The target was a transcriptional regulator from Legionellales, or possibly one domain of it. Its binding site was a patch of helices and loops, where hydrophobic side chains lay alongside charged ones.

Target sequence: MNSKVFSQRFNRELATLGFPEDLTEKTKAVSKVFGVTRHLANAMIFGHVLPDKEQLDKIAEILEVCPQWLSGATDRKKAYSGRETADSV

Starting minibinder, 84 residues: SSRRYRILLEMAVGRGISLDQIVDAVAREMARRGVSPEEVERFRRAAEGADSEQLLRVMVRLRSPRAAKAATAAMIELIARSRN

The two are predicted to dock like this:
């Protein structure tokens, strides 16, 4: 369940940042930007895995979102401008 | 967002992308997104010949959300298209 919520939020944030829409190019870009294998990048994009806490924190830092929101642990999105000061969703 | 700029800048440099390539890509993306020519030119002048810390400082001073998003998107695109 949470891997699907993560995937939905992850893909939305990637689109906001201008990641490619073509799935092959998107998978490559995710792998390079987040420093993960293409296998893990694919699994994250398609909602098959929730990254571990260390990876989730690194991904959330680059996306500038709350990691708890990104993983589906909370429904409230927070604006991340170096601090977790606002919410959304 | 200065943290995100630093992360992306370090990744791009680590993949062999020059600082001049980054400056040019950011400036072109700002222009493509409709950032004023004045802000684009100010960025190019401030970033000309910059080292990585100076470029980071210049990017942090971008005033409009559109310019800030352009900087992020340009660095992501460079990283994504890198051959490594």
């Amino acid at each position: 369940m949470n891997s699907k919520v993560f995937s939905q939020r992850f893909n939305r944030e990637l689109a906001t940042l201008g990641f490619p829409e073509d799935l092959t190019e998107k998978t490559k870009a995710v792998s390079k930007v987040f420093g993960v294998t293409r296998h893990l990048a694919n699994a994250m994009i398609f909602g098959h895995v929730l990254p571990d806490k260390e990876q989730l924190d690194k991904i959330a830092e680059i996306l500038e979102v709350c990691p708890q929101w990104l993983s589906g642990a909370t429904d409230r999105k927070k604006a991340y401008s170096g601090r977790e000061t606002a919410d959304s969703v | 967002s200065s943290r995100r700029y630093r992360i992306l800048l370090e990744m791009a440099v680590g993949r062999g992308i020059s600082l001049d390539q980054i400056v040019d890509a950011v400036a072109r993306e700002m222009a493509r997104r409709g950032v004023s020519p004045e802000e684009v030119e100010r960025f190019r002048r401030a970033a000309e010949g910059a080292d990585s810390e100076q470029l980071l400082r210049v990017m942090v001073r971008l005033r409009s959300p559109r310019a800030a998003k352009a900087a992020t998107a340009a660095m992501i695109e460079l990283i994504a298209r890198s051959r490594n």

The binder met this site mainly with two helices. From helix 1, Arg3 and Arg4 paired with the target's Glu61 and Glu64, while Ile7 lay against Glu61 and Ile62. Helix 5 covered the target's Leu17, Phe19, Ala29, Lys32 and Val33. All structures and binding effects here were predicted by a model, and none is an experimental finding. Each mutant carried a swap in the binder and was compared with the running best, initially the starting design.

The first mutant was Arg4Glu, in helix 1. The arginine had formed a salt bridge with target Glu64, hydrogen-bonded to the backbone of target Ile62 and rested against both. Predicted binding was far weaker. The model could no longer place the binder with confidence, probably because the swap set a negative charge beside the acidic Glu64 and removed a hydrogen bond donor.

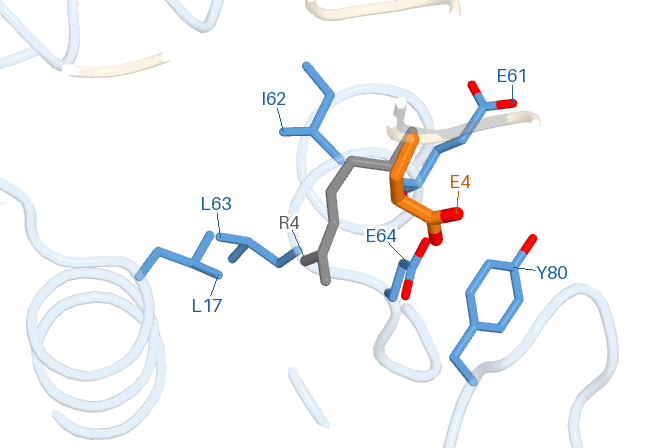
Arg4Glu laid onto the earlier design's pose, with the old side chain in gray, the new one in orange, and target residues including Ile62 and Glu64 in blue. Only one of the repeated predictions is pictured each time, with dashes for its possible hydrogen bonds; some don't hold up in repeat predictions, and the text doesn't count them.

Arg4Lys put a different positive side chain at the same contact with target Ile62 and Glu64. This swap was expected to reduce affinity sharply. Lysine kept the salt bridge and touched both residues, but the bond to the Ile62 backbone disappeared and the binder shifted. Charge alone was apparently insufficient: arginine's broad guanidinium group can engage a carboxylate and a backbone carbonyl together.

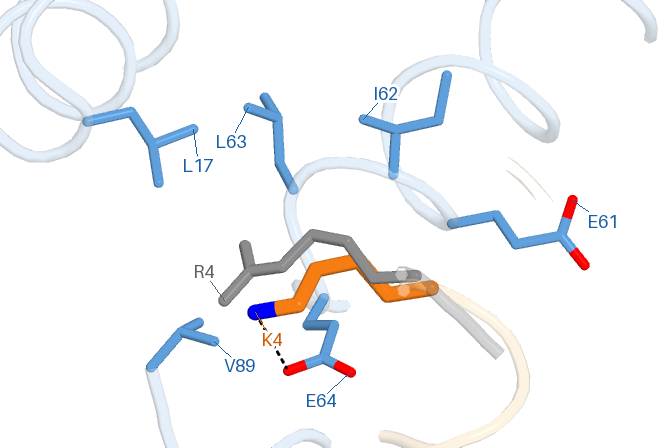
Arg4Lys, with target Leu17, Ile62 and Glu64 among its neighbours.

In helix 5, Ile76Phe replaced a side chain nestled against the target's Leu17 and Phe19. Predicted binding was greatly reduced. No reliable arrangement of the complex emerged, so the new contacts were unknown. A rigid aromatic ring may have been too bulky for the space that isoleucine filled.

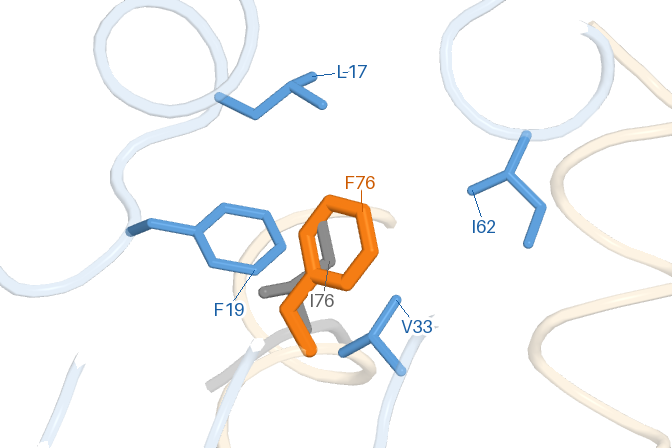
Ile76Phe beside target Leu17, Phe19, Val33 and Ile62.

Ser82Ala changed a residue in the binder's C-terminal loop whose backbone hydrogen-bonded to target Lys32. Predicted binding was weaker. Alanine retained that bond, although the binder settled differently on the target. The contacts did not explain the loss; perhaps the serine hydroxyl helped shape the loop.

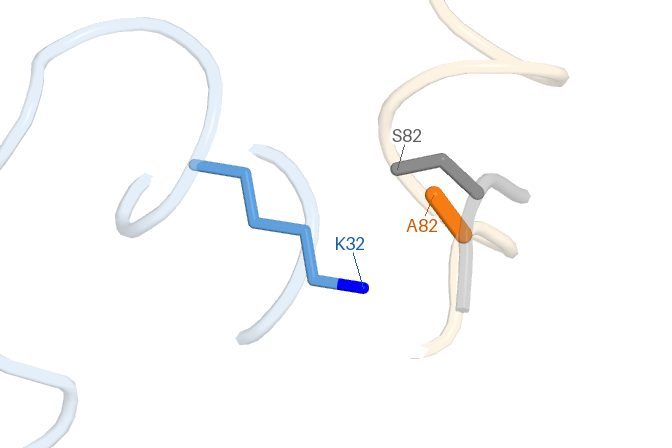
Ser82Ala next to target Lys32.

One residue along, Arg83Asn replaced a loop arginine that had no lasting contact with the target. Predicted binding improved, and this mutant became the running best. Asparagine found no regular partner either, so any explanation had to be indirect. Removing a positive charge from the loop that met target Lys32 was one possibility.

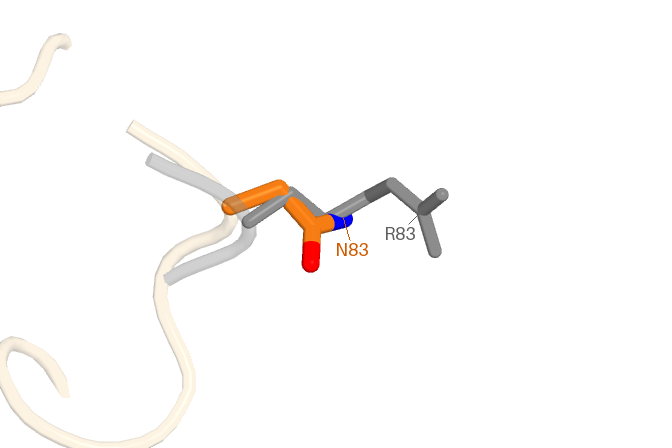
Arg83Asn, with no target residue near enough to be drawn.

With Asn83 carried forward, Ser1Lys altered the binder's first residue, which in the running best hydrogen-bonded to target Glu64 through both backbone and side chain. The mutant's predicted binding was much weaker. Only the backbone bond remained, and lysine formed no salt bridge despite the nearby acid. The short hydroxyl seemed better placed for Glu64 than a long, flexible amine.

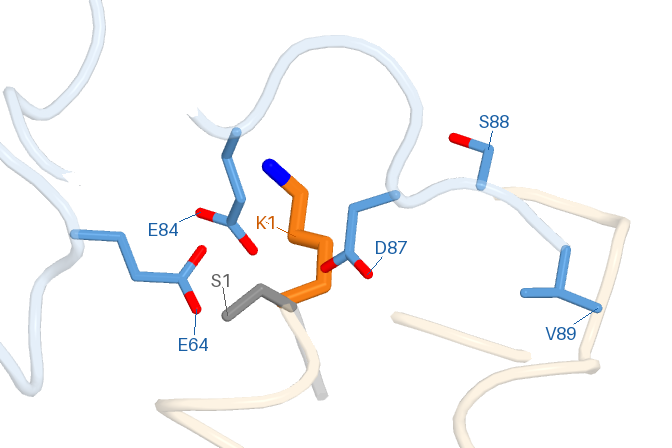
Ser1Lys near target Glu64, Asp87 and Val89.

Ile79Trp came next, at a helix 5 position that leaned on the target's Lys32 and Val33. A large loss of affinity was predicted. The model found no convincing way to seat this mutant, which suggested that tryptophan's wide ring fitted poorly where isoleucine had lain.

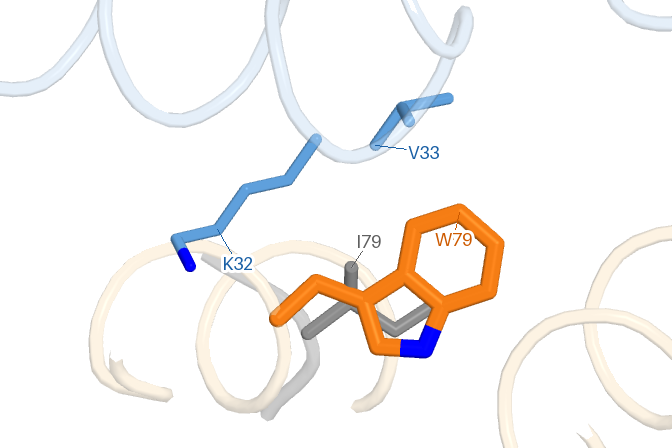
Ile79Trp alongside target Lys32 and Val33.

Ser82Tyr returned to the serine whose backbone bonded to target Lys32. Predicted binding was strongly reduced. That bond survived, and binder Arg4 gained contact with target Leu17. However, binder Arg15 no longer lay against Lys32, and the backbones of binder Ala80 and Ser1 lost their bonds to target Lys32 and Glu64, respectively. Since alanine had also disturbed the fit, a small polar residue here may have helped position the wider interface.

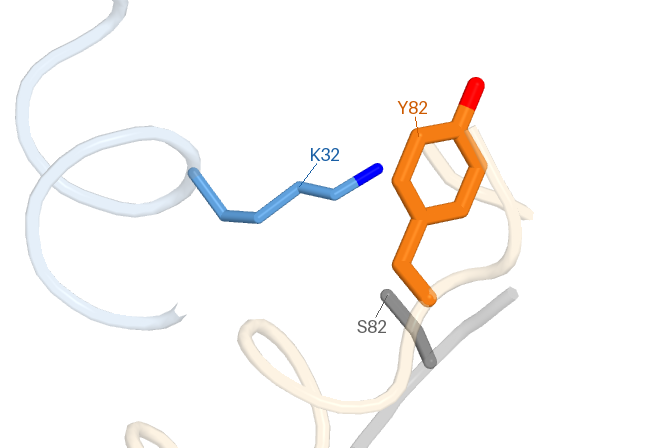
Ser82Tyr with target Lys32.

Ile79Val trimmed one carbon from the isoleucine touching target Lys32 and Val33. The swap was expected to reduce affinity substantially. As with tryptophan, the binder's placement became uncertain. With both a larger and a smaller side chain faring badly, this position appeared to need a particular shape as well as hydrophobicity.

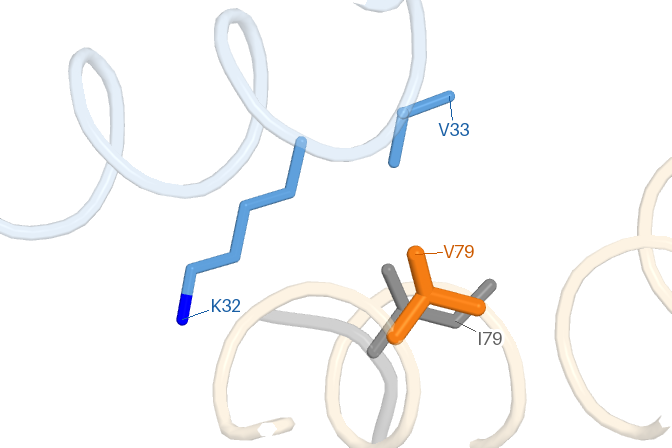
Ile79Val beside target Lys32 and Val33.

At the start of helix 1, Ser2Arg replaced a serine that only grazed target Asp87. Predicted binding was essentially unchanged, and the running best kept its serine. Arginine made no persistent contact. Asp87 lay in a loop near the target's end, perhaps too mobile to hold a salt bridge.

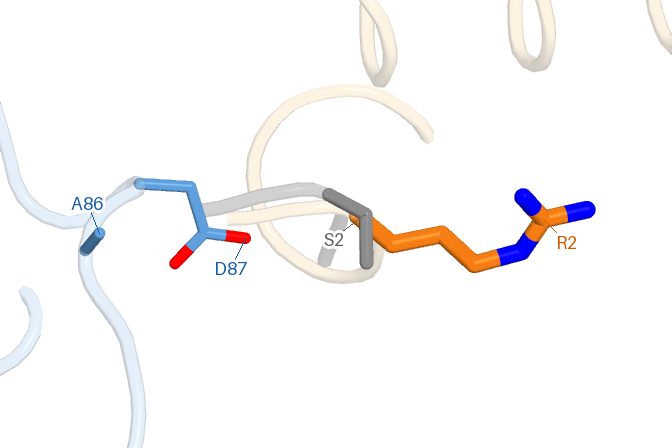
Ser2Arg near target Ala86 and Asp87.

Arg4Trp put an aromatic ring in place of the arginine that bridged target Glu64 and the Ile62 backbone. Predicted binding came out far weaker. Tryptophan lay against target Leu17, Ile62 and Leu63 but made neither polar interaction. Binder Lys69 and Thr72 gained bonds to the target backbone at Ala15 and Leu17, while binder Ser1 lost its backbone bond to target Glu64 and Ile7 parted from target Glu61. The new contacts apparently could not make up for the old.

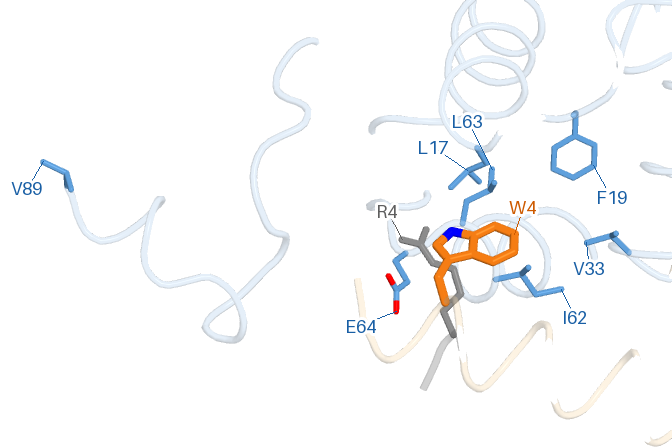
Arg4Trp among target residues including Leu17, Ile62, Leu63 and Glu64.

Arg4Tyr exchanged that same partner of target Ile62 and Glu64 for a ring bearing a hydroxyl. Here too, predicted binding was greatly reduced. Tyrosine touched target Leu17, Leu63 and Glu64 and hydrogen-bonded to the Leu63 backbone. The binder moved, gaining contacts around target Leu17 but drawing its Ile7 away from target Glu61 and Ile62. None of the four replacements reproduced both the salt bridge and the Ile62 backbone bond, so that combination was probably what mattered.

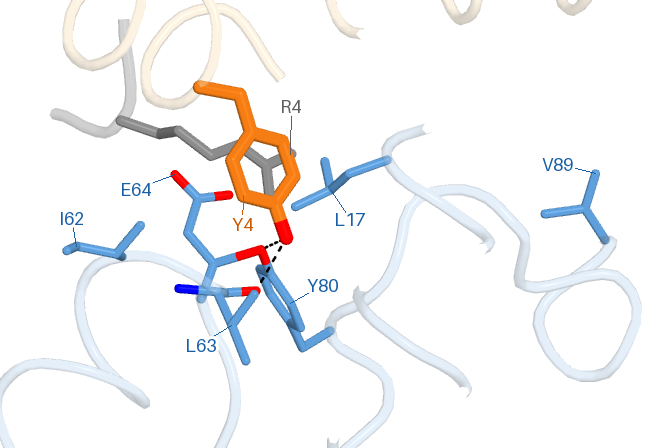
Arg4Tyr with target Leu17, Ile62, Leu63 and Glu64 nearby.

Ser1Asn placed a neutral amide where serine had held target Glu64 by backbone and side chain. The result was much weaker predicted binding. Asparagine scarcely reached Glu64 and kept neither bond. Together with the lysine mutant, this suggested that serine's compact geometry counted for more than polarity alone.

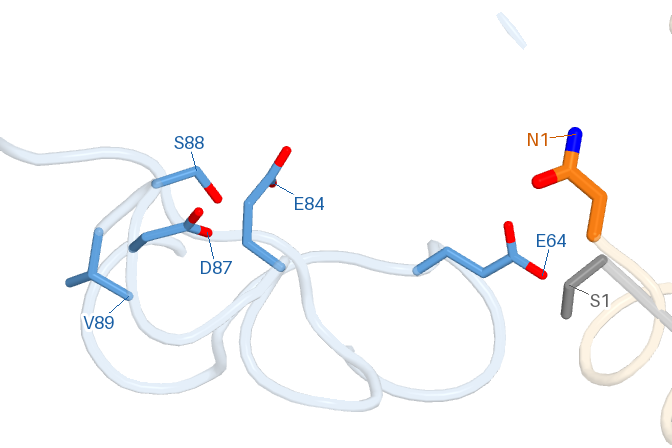
Ser1Asn near target Glu64, Asp87 and Ser88.

Further along helix 1, Met11Gln changed a methionine that rested on target Val33. This swap was expected to enhance affinity, and it joined Asn83 in the running best. Glutamine preserved the contact and added a hydrogen bond to the Val33 backbone. Being similar in length to methionine, it could plausibly cover the same surface while offering its amide to a carbonyl.

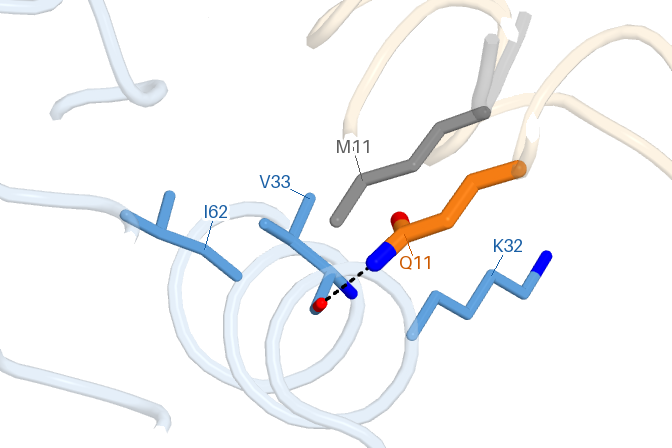
Met11Gln beside target Lys32, Val33 and Ile62.

Glu77Asn replaced a helix 5 glutamate with no consistent partner on the target. Predicted binding was stronger, and the swap was carried into the running best. Asparagine hydrogen-bonded to the backbone of target Gly18, although binder Ile79 lost touch with target Val33. Glycine leaves its backbone accessible, which likely suited a short, neutral amide better than a longer acid.

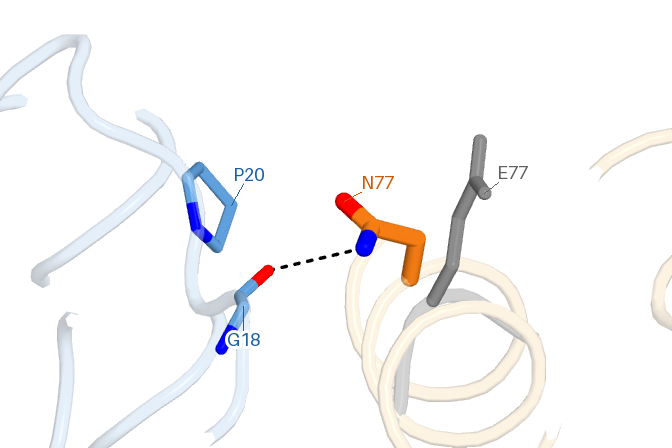
Glu77Asn next to target Gly18 and Pro20.

In the binder's helix 2, Arg33Leu replaced an arginine that merely brushed target Gly18. Predicted binding stayed about the same, so the swap was not kept. Leucine had no stable target contact. Elsewhere, binder Thr72 and Ala73 gained bonds to the target's Leu17 backbone, and Ile76 reached target Val33. Against that, binder Asn77 lost its bond to Gly18, and Arg4 no longer rested on target Ile62. These changes may have cancelled out.

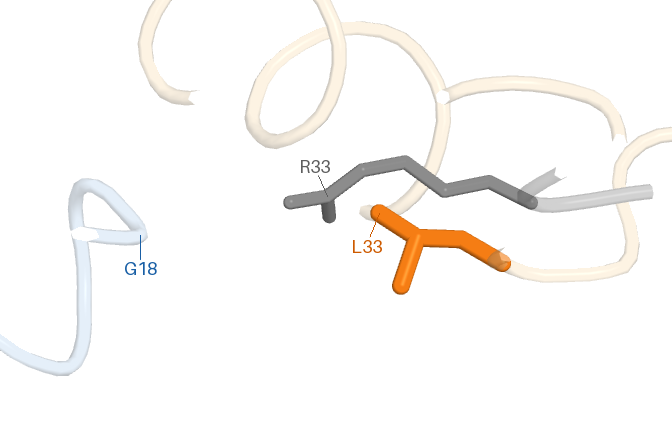
Arg33Leu with target Gly18.

The best design of the series was therefore Met11Gln + Glu77Asn + Arg83Asn. Its predicted binding was far stronger than that of the starting design, and its interface was modelled with confidence.

Final sequence: SSRRYRILLEQAVGRGISLDQIVDAVAREMARRGVSPEEVERFRRAAEGADSEQLLRVMVRLRSPRAAKAATAAMINLIARSNN

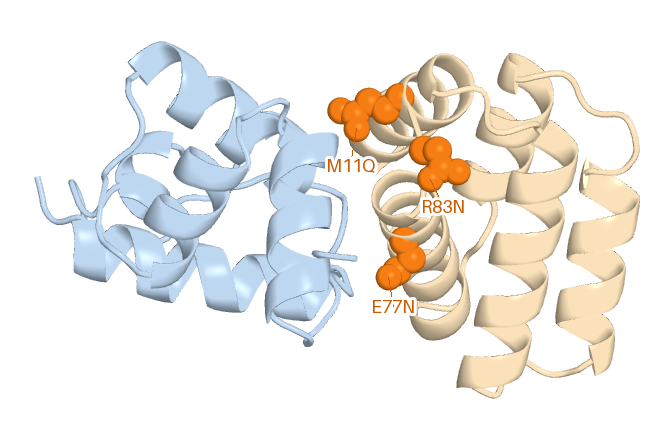
The whole final complex, with the target in pale blue, the binder in pale orange, and the side chains changed by Met11Gln + Glu77Asn + Arg83Asn as orange spheres.

So what did this target want from a binder? At its acidic edge, the predictions favored arginine at binder position 4, engaging both Glu64 and the neighbouring backbone, and serine at position 1. Binder Arg3 and Ile7 supported that edge, though neither was varied. Over the hydrophobic patch, the predictions favored isoleucine at positions 76 and 79. Around target Lys32, they preferred serine at 82, alongside the unvaried Arg15 and Ala80.

They also favored neutral amides where the target's backbone was within reach: glutamine at 11 for Val33, and asparagine at 77 for Gly18. Asparagine at 83 helped without an evident contact, while the swaps at 2 and 33 made little difference. The changes to avoid, by these predictions, were replacing Arg4 even with lysine, putting aromatic rings at 76 or 79, shortening Ile79, and giving up the serine at 1 or 82.